Interviewer: The target is a DinB-like domain-containing protein from unclassified Spirochaetota, possibly just one domain of it.

Target sequence: MNIDSDKLSRILLGLITEAYDGPEDPRMTWFADNEPACGVLGTLEKLTAAEASAPFSPGDSAGAATHAGHLLFSLHLANRALRGENVHETAVWKDSWKYGTVDAAAWKTLLASLRAEYTALREAITAGLPWTDDMNFTGVFGQLAHGAWHLGAIRQGLGLIHTPART

Starting minibinder sequence: SDDADLLRSTLRALVRVAARDQRLFQRALRVLVRLLNSDDDDPDARAIAERLLSFLRRIAADPGKPVSPEDEARFEAFADEVMEKYS

The two are predicted to dock like this:
């Protein structure tokens, strides 16, 4: 394929932005609904701590805070790996699912941390990564895939995935 | 361009496959990385990328079921061919 490094960075950045923040153009989406600020962060930041703590359904152990904590863990590892840290042998993935009930202070901290890690990832892509290093591409694209999957799970769990309304 | 649209479509299909089968996702991702690193004038790279997208769309089209052993074997043979070509 004839895609230079700058074009690849712009493509990945656009997709990452859609998955985590919301579509740059709500009429041309790849993952998210056709709404502004409907990415992971746009969805989560509208929730109170009580809403984020609620399991998605009876008998489910997971809610929005659970998914947010897992995404935070994953983004943090990716950003560490992009800085050259060896994260494979030290990662404790079971701890990534530890969030359930959060109070307002914990929820605010979790959201701020999640947005900080997302911002760091965007900055790394914008600064330019050597995409010939498949660890960089795998790490960044992995976060895109992971973000898009959790966006779907979160929005469905919150009842925000719906057939377009007729008016 | 056509190549940019092919990449966007491939990345979208890869995201859907990741929810289905992490092993096939990892193999498909490695194939895509090798295609992105191929020479600009490689006459085979676009055709291989289109074959990758076609397979990913087939897998993504049936989200409720495991990937069949036949589809898995066909993809592994394709991936081995690509990895050998660009070794």
């Amino acid at each position: 394929m004839n895609i230079d490094s700058d074009k690849l960075s712009r493509i990945l950045l656009g997709l990452i932005t859609e998955a985590y923040d919301g579509p740059e153009d709500p009429r041309m989406t790849w993952f998210a609904d056709n709404e502004p600020a409907c990415g992971v962060l746009g969805t989560l930041e509208k929730l109170t701590a009580a809403e984020a703590s609620a399991p998605f359904s009876p008998g489910d152990s997971a809610g929005a805070a659970t998914h947010a904590g897992h995404l935070l863990f994953s983004l943090h590892l990716a950003n560490r790996a992009l800085r050259g840290e060896n994260v494979h042998e030290t990662a404790v993935w079971k701890d990534s699912w530890k969030y359930g009930t959060v109070d307002a202070a914990a929820w605010k901290t979790l959201l701020a941390s999640l947005r900080a890690e997302y911002t760091a990832l965007r900055e790394a892509i914008t600064a330019g990564l050597p995409w010939t290093d498949d660890m960089n591409f795998t790490g960044v694209f992995g976060q895109l895939a992971h973000g898009a999957w959790h966006l779907g799970a979160i929005r469905q769990g919150l009842g925000l995935i719906h057939t377009p309304a007729r008016t | 361009s056509d190549d940019a649209d092919l990449l966007r479509s491939t990345l979208r299909a890869l995201v859907r496959v990741a929810a289905r089968d992490q092993r096939l996702f990892q193999r498909a991702l490695r194939v895509l990385v090798r295609l992105l690193n191929s020479d600009d004038d490689d006459p085979d790279a676009r055709a291989i990328a289109e074959r990758l997208l076609s397979f990913l769309r087939r897998i993504a089209a049936d989200p409720g079921k495991p990937v069949s052993p036949e589809d898995e074997a066909r993809f592994e043979a394709f991936a081995d061919e690509v990895m050998e070509k660009y070794s």

Designer: All the structures and binding effects here come from computation rather than measurement.

Interviewer: The first step is L11→M, in the binder's first helix, where the leucine rests against the target's L15 and F141. True or false: this would boost predicted affinity.

Designer: True, predicted affinity goes up sharply, and M11 is carried forward. It keeps those contacts and adds the target's I11, L12 and F137. A longer, flexible side chain probably fits this hydrophobic patch more fully. The binder's D39 also gains a backbone hydrogen bond with the target's M1.

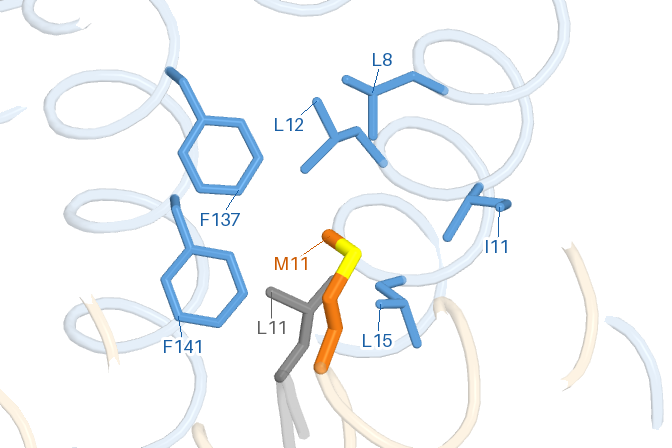
L11→M beside target I11, L12, L15, F137 and F141, with the old side chain gray, the new one orange and target residues blue. Each close-up shows one of several predicted models, with close polar atoms joined by dashes; some don't hold up in repeat predictions, and the text doesn't count them.

Interviewer: In the second helix, V33 touches the target's D134 and F137. Will V33→F let the binder engage more strongly?

Designer: Yes, much more strongly in the model, so it stays. The ring extends to the target's T132 and D133, apparently covering loop surface that valine cannot reach. The binder's N37 trades a hydrogen bond to target D134 for packing against T132, and the new D39 bond disappears.

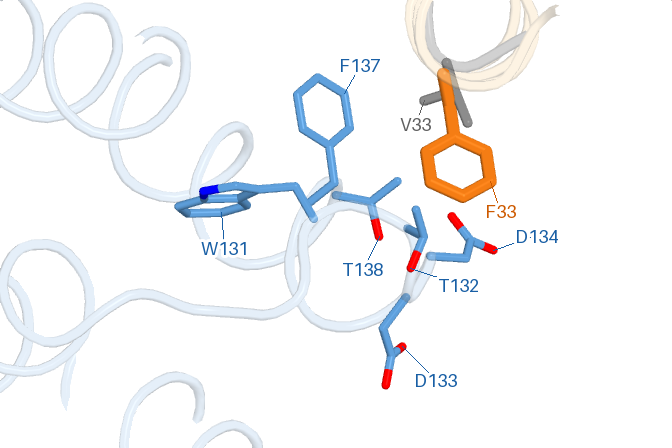
V33→F with target T132, D133, D134 and F137.

Interviewer: So F33 spans the target's T132 to D134, plus F137. Tell me plainly whether F33→N helps or harms binding.

Designer: It harms predicted binding, and we keep phenylalanine. Asparagine retains only target F137. A polar group might seem suited to those aspartates and the threonine, but broad coverage appears to matter more.

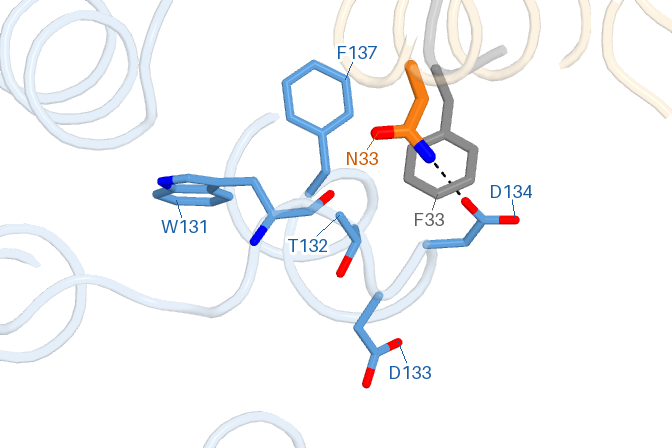
F33→N with target T132, D133, D134 and F137.

Interviewer: Next come R8→F, R12→V and L29→R together. The binder's R8 touches target I11, its R12 touches W30, and its L29 lies against F137, T138 and F141. Is this variant a poorer binder than the running best?

Designer: No, it is predicted to bind better, and all three are kept. F8 adds the target's L15 and W30, while V12 adds L15 and F31. R29 preserves the leucine's packing, forms a salt bridge with target D134 and hydrogen-bonds to T138. Arginine can lay its hydrocarbon stem on aromatic rings while its charged tip finds polar partners. Still, no single replacement can claim the gain.

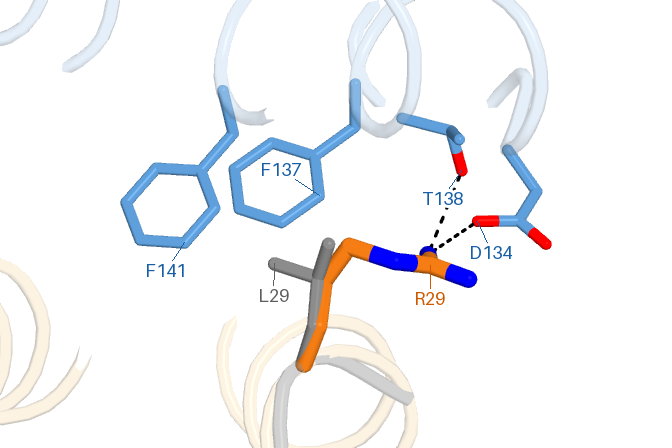
L29→R with target D134, F137, T138 and F141.

Interviewer: The binder's A13, in the first helix, has no consistent contact with the target. True or false: A13→H would boost affinity.

Designer: False; predicted affinity stays about level, and alanine remains. Histidine only grazes T167 at the target's far end, so this position probably lies outside the useful interface.

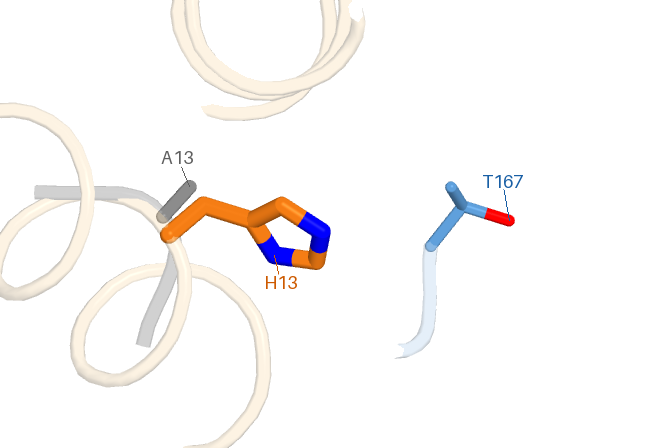
A13→H with target T167.

Interviewer: In the second helix, L36 nestles against the target's L8 and F137. Will L36→N strengthen engagement?

Designer: No, the modelled engagement is far weaker, so leucine stays. Asparagine loses target F137 and merely brushes M1, N2, I3 and L8. The binder's D3 also loses its hydrogen bond to the backbone of target N2. An amide is likely a poor substitute for leucine in such greasy surroundings.

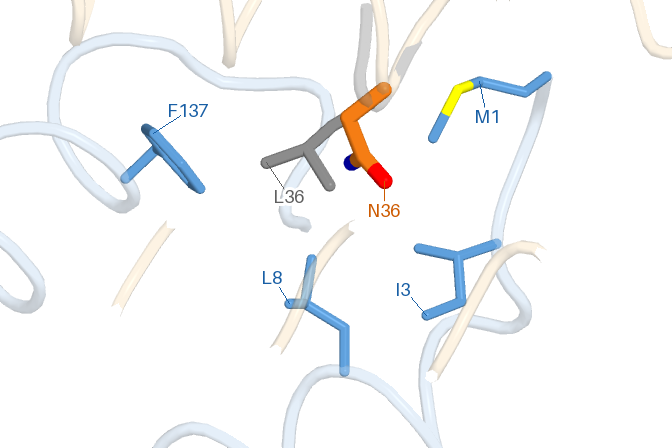
L36→N with target M1, I3, L8 and F137.

Interviewer: In the third helix, A45 touches the target's M1. Does A45→M help or harm?

Designer: It harms, by prediction, and is dropped. Methionine still reaches only M1, while the binder's D3 and S38 lose their contacts with that residue and its L36 loses target L8. The added bulk may disturb how the target's N-terminus settles.

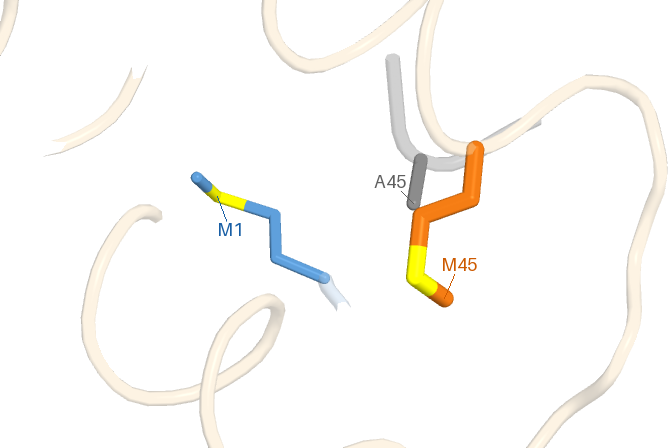
A45→M with target M1.

Interviewer: Now F8→I, F25→I, L32→I and L35→A. The binder's F8 contacts target I11, L15 and W30; F25 contacts F141 and A145; L32 contacts F137; and L35 skims M1. Is this a poorer binder than the running best?

Designer: Yes, far poorer in the prediction, and none is kept. No reliable bound arrangement emerges, so there are no new contacts to interpret. Losing aromatic surface and putting beta-branched residues into helices could both hurt, but the causes cannot be separated.

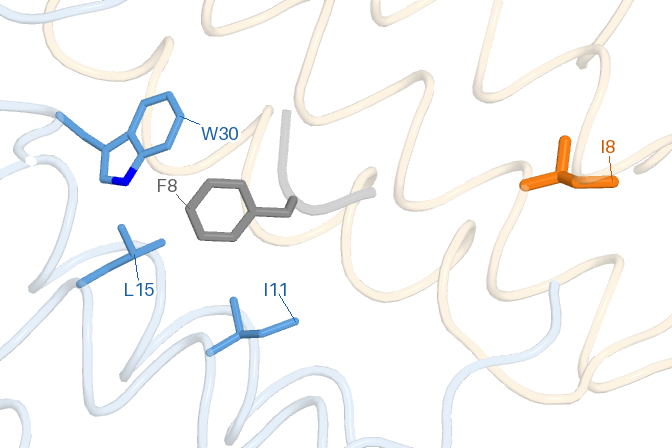
F8→I, with the variant laid onto the earlier design's pose, near target I11, L15 and W30.

Interviewer: Back to F33, which covers the target's T132, D133, D134 and F137. True or false: F33→L would boost affinity.

Designer: False; computed affinity falls steeply, and F33 stays. Leucine holds target D134 and F137 but gives up T132 and D133, and the binder's R29 loses F137. Valine, asparagine and leucine all miss those loop residues, which suggests that the ring's reach matters beyond hydrophobicity alone.

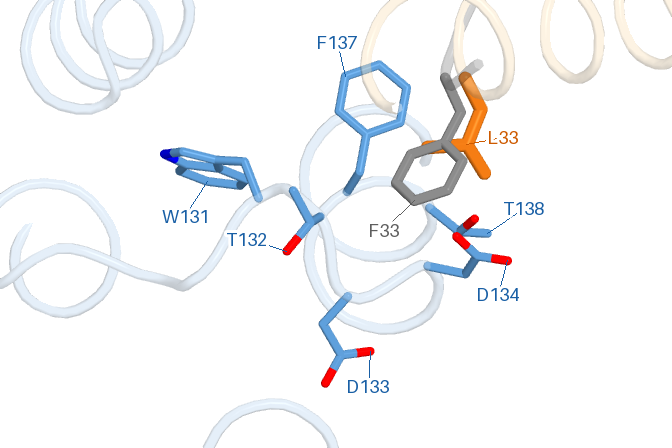
F33→L with target T132, D133, D134 and F137.

Interviewer: F25, in the second helix, sits on the target's F141 and A145. Will F25→M make the binder hold more strongly?

Designer: No, less strongly in the model, so it is set aside. Methionine loses target A145 and only glances off F141. A rigid, flat ring probably covers this stretch of helix better than a flexible chain.

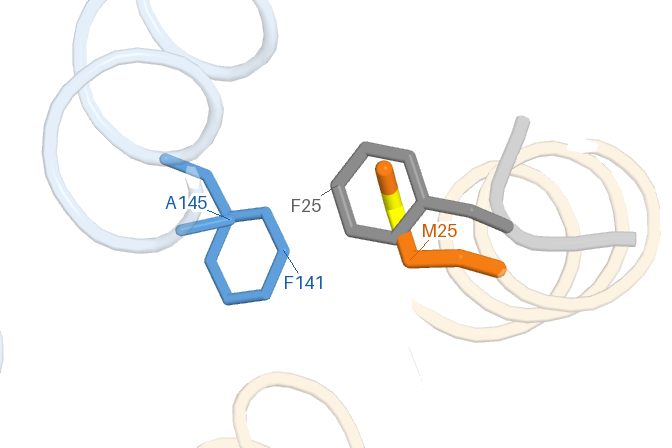
F25→M with target F141 and A145.

Interviewer: The binder's V12 meets the target's L15, W30 and F31. Tell me plainly whether V12→N helps or harms.

Designer: It harms predicted binding badly, and valine is retained. Asparagine keeps only target W30, as the original arginine did. The two are similar in size to each other, valine and asparagine, so the likely problem is polarity against a leucine and aromatic rings.

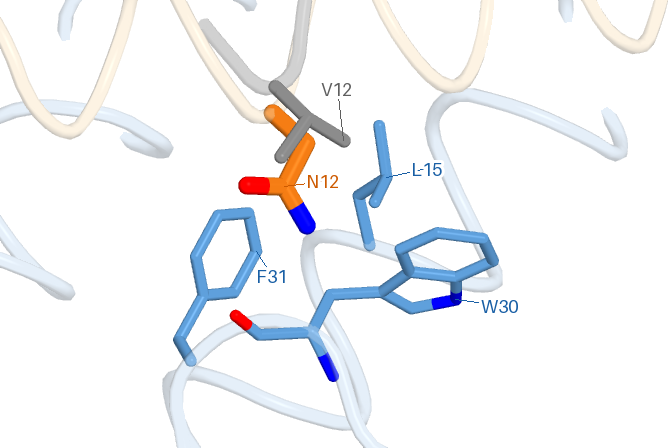
V12→N with target L15, W30 and F31.

Interviewer: Next are F8→V, L14→A, A19→L and L35→N. The binder's F8 touches target I11, L15 and W30, L14 touches F141, A19 touches W149, and L35 hardly reaches M1. Is this variant poorer than the running best?

Designer: No, it is a better binder by prediction, and becomes the running best. V8 lets go of target L15, while the other three keep the same partners. The binder's M11 picks up target L12, L15 and F137 but loses L8. Smaller neighbours may let it settle differently, though similar shifts appear in weaker variants, so the contacts don't really explain the gain.

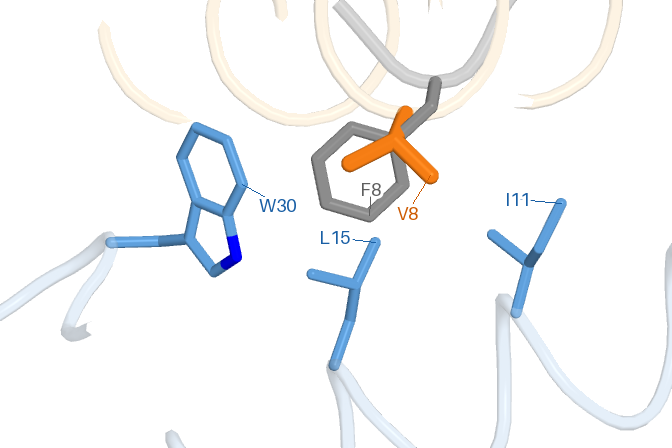
F8→V with target I11, L15 and W30.

Interviewer: That L19 leans on the target's W149. True or false: reverting it, L19→A, would boost affinity.

Designer: False; modelled affinity is essentially unchanged, and L19 stays. Alanine makes only faint contact with W149, so this packing seems dispensable. The preceding gain probably comes from among the other three replacements.

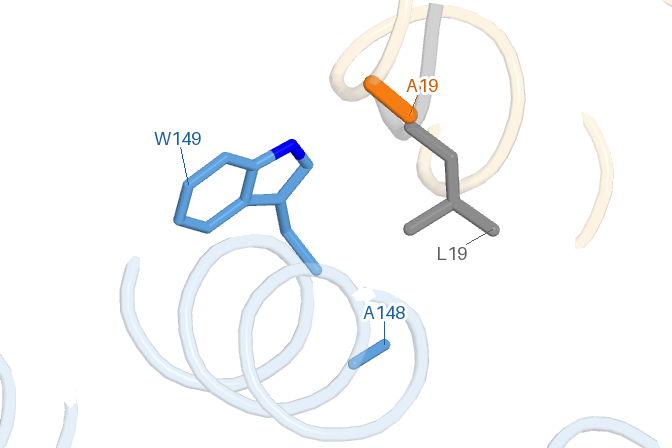
L19→A with target A148 and W149.

Interviewer: Now L6→F, F25→W, N35→F and N37→H. The binder's L6 touches target M1, and N35 grazes it. F25 covers target F141, G142 and A145, while N37 touches T132 and hydrogen-bonds to the W131 backbone. Will these strengthen engagement?

Designer: No, predicted engagement drops greatly, and all four are discarded. F6 still touches target M1, F35 adds packing and a backbone bond there, and H37 keeps its contacts while also packing against W131. However, W25 loses target G142, and the binder's D3, M11 and A49 lose their links to N2, F137 and M1, respectively. Crowding is plausible, but no individual replacement can be blamed.

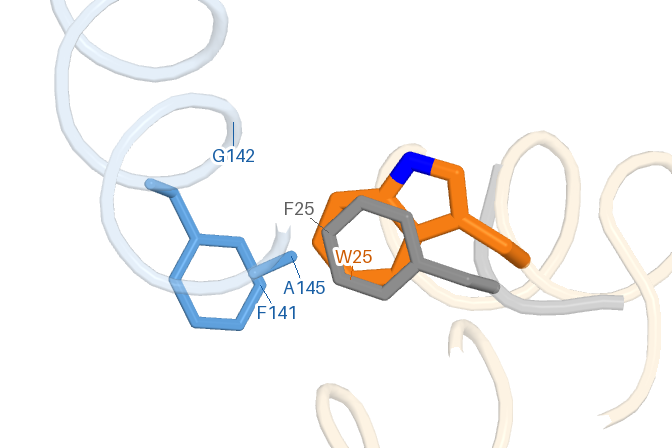
F25→W with target F141, G142 and A145.

Interviewer: Consider A4→I, A18→K, R29→Y and F33→W. The binder's A4 lightly touches target I3, K7 and I11, and A18 lightly touches A145 and W149. R29 bonds with target D134 and T138 and lies on F137 and F141, while F33 covers T132 to D134 and F137. Help or harm?

Designer: Severe harm in the prediction, so the running best stands. The model cannot place this variant with confidence. Tyrosine cannot form arginine's salt bridge, and tryptophan may be too large, but those are guesses with four simultaneous changes.

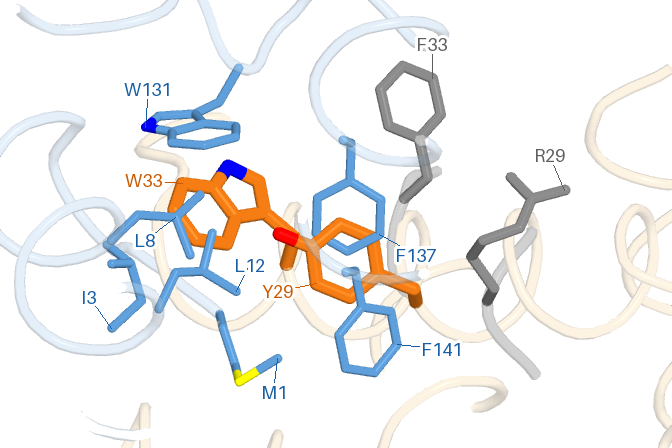
R29→Y and F33→W, with the variant laid onto the earlier design's pose, near target W131, F137 and F141.

Interviewer: The binder's L36 now rests on the target's M1 and F137. Is the L36→I variant poorer than the running best?

Designer: Yes, it is predicted to be far poorer, and leucine stays. Again there is no trustworthy docked structure. Isoleucine is just as large and hydrophobic, but branches next to the backbone. Taken with asparagine's result, this suggests the position needs both leucine's shape and its nonpolar character.

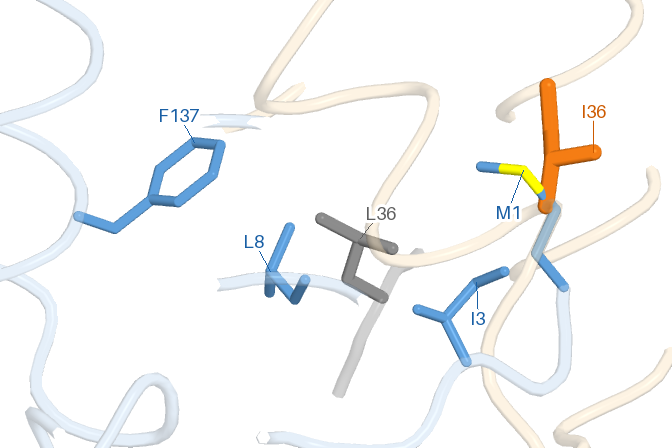
L36→I, with the variant laid onto the earlier design's pose, near target M1, I3, L8 and F137.

Interviewer: Which design comes out best overall?

Designer: The one from the twelfth step, predicted to bind far better than the start, with a confidently modelled interface. It carries R8→V, L11→M, R12→V, L14→A, A19→L, L29→R, V33→F and L35→N.

Final sequence: SDDADLLVSTMVAAVRVALRDQRLFQRARRVLFRNLNSDDDDPDARAIAERLLSFLRRIAADPGKPVSPEDEARFEAFADEVMEKYS

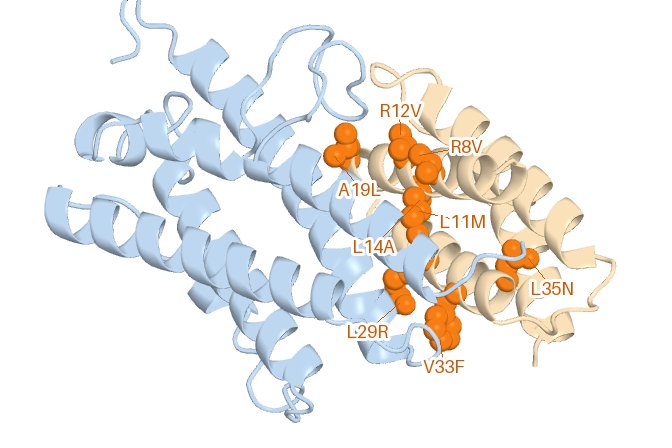
The whole final complex, with the target pale blue, the binder pale orange and side chains that differ from the start as orange spheres.

Interviewer: What does this target want from a binder?

Designer: The predictions favor two helices covering its hydrophobic face around L15, F137 and F141. On the binder's first helix, they favor flexible methionine at 11 and a compact nonpolar residue at 12, facing target W30 and F31. On the second, they favor phenylalanine at 25, phenylalanine at 33 to reach the target's T132 and D133, and leucine at 36. Arginine at 29 suits target D134 and T138, though its contribution is never isolated. Binder positions 13 and 19 look tolerant of the changes tried. The predictions argue against asparagine at 12, 33 or 36, giving up the rings at 25 or 33, beta-branching at 36, and extra bulk at 45 beside the target's N-terminus.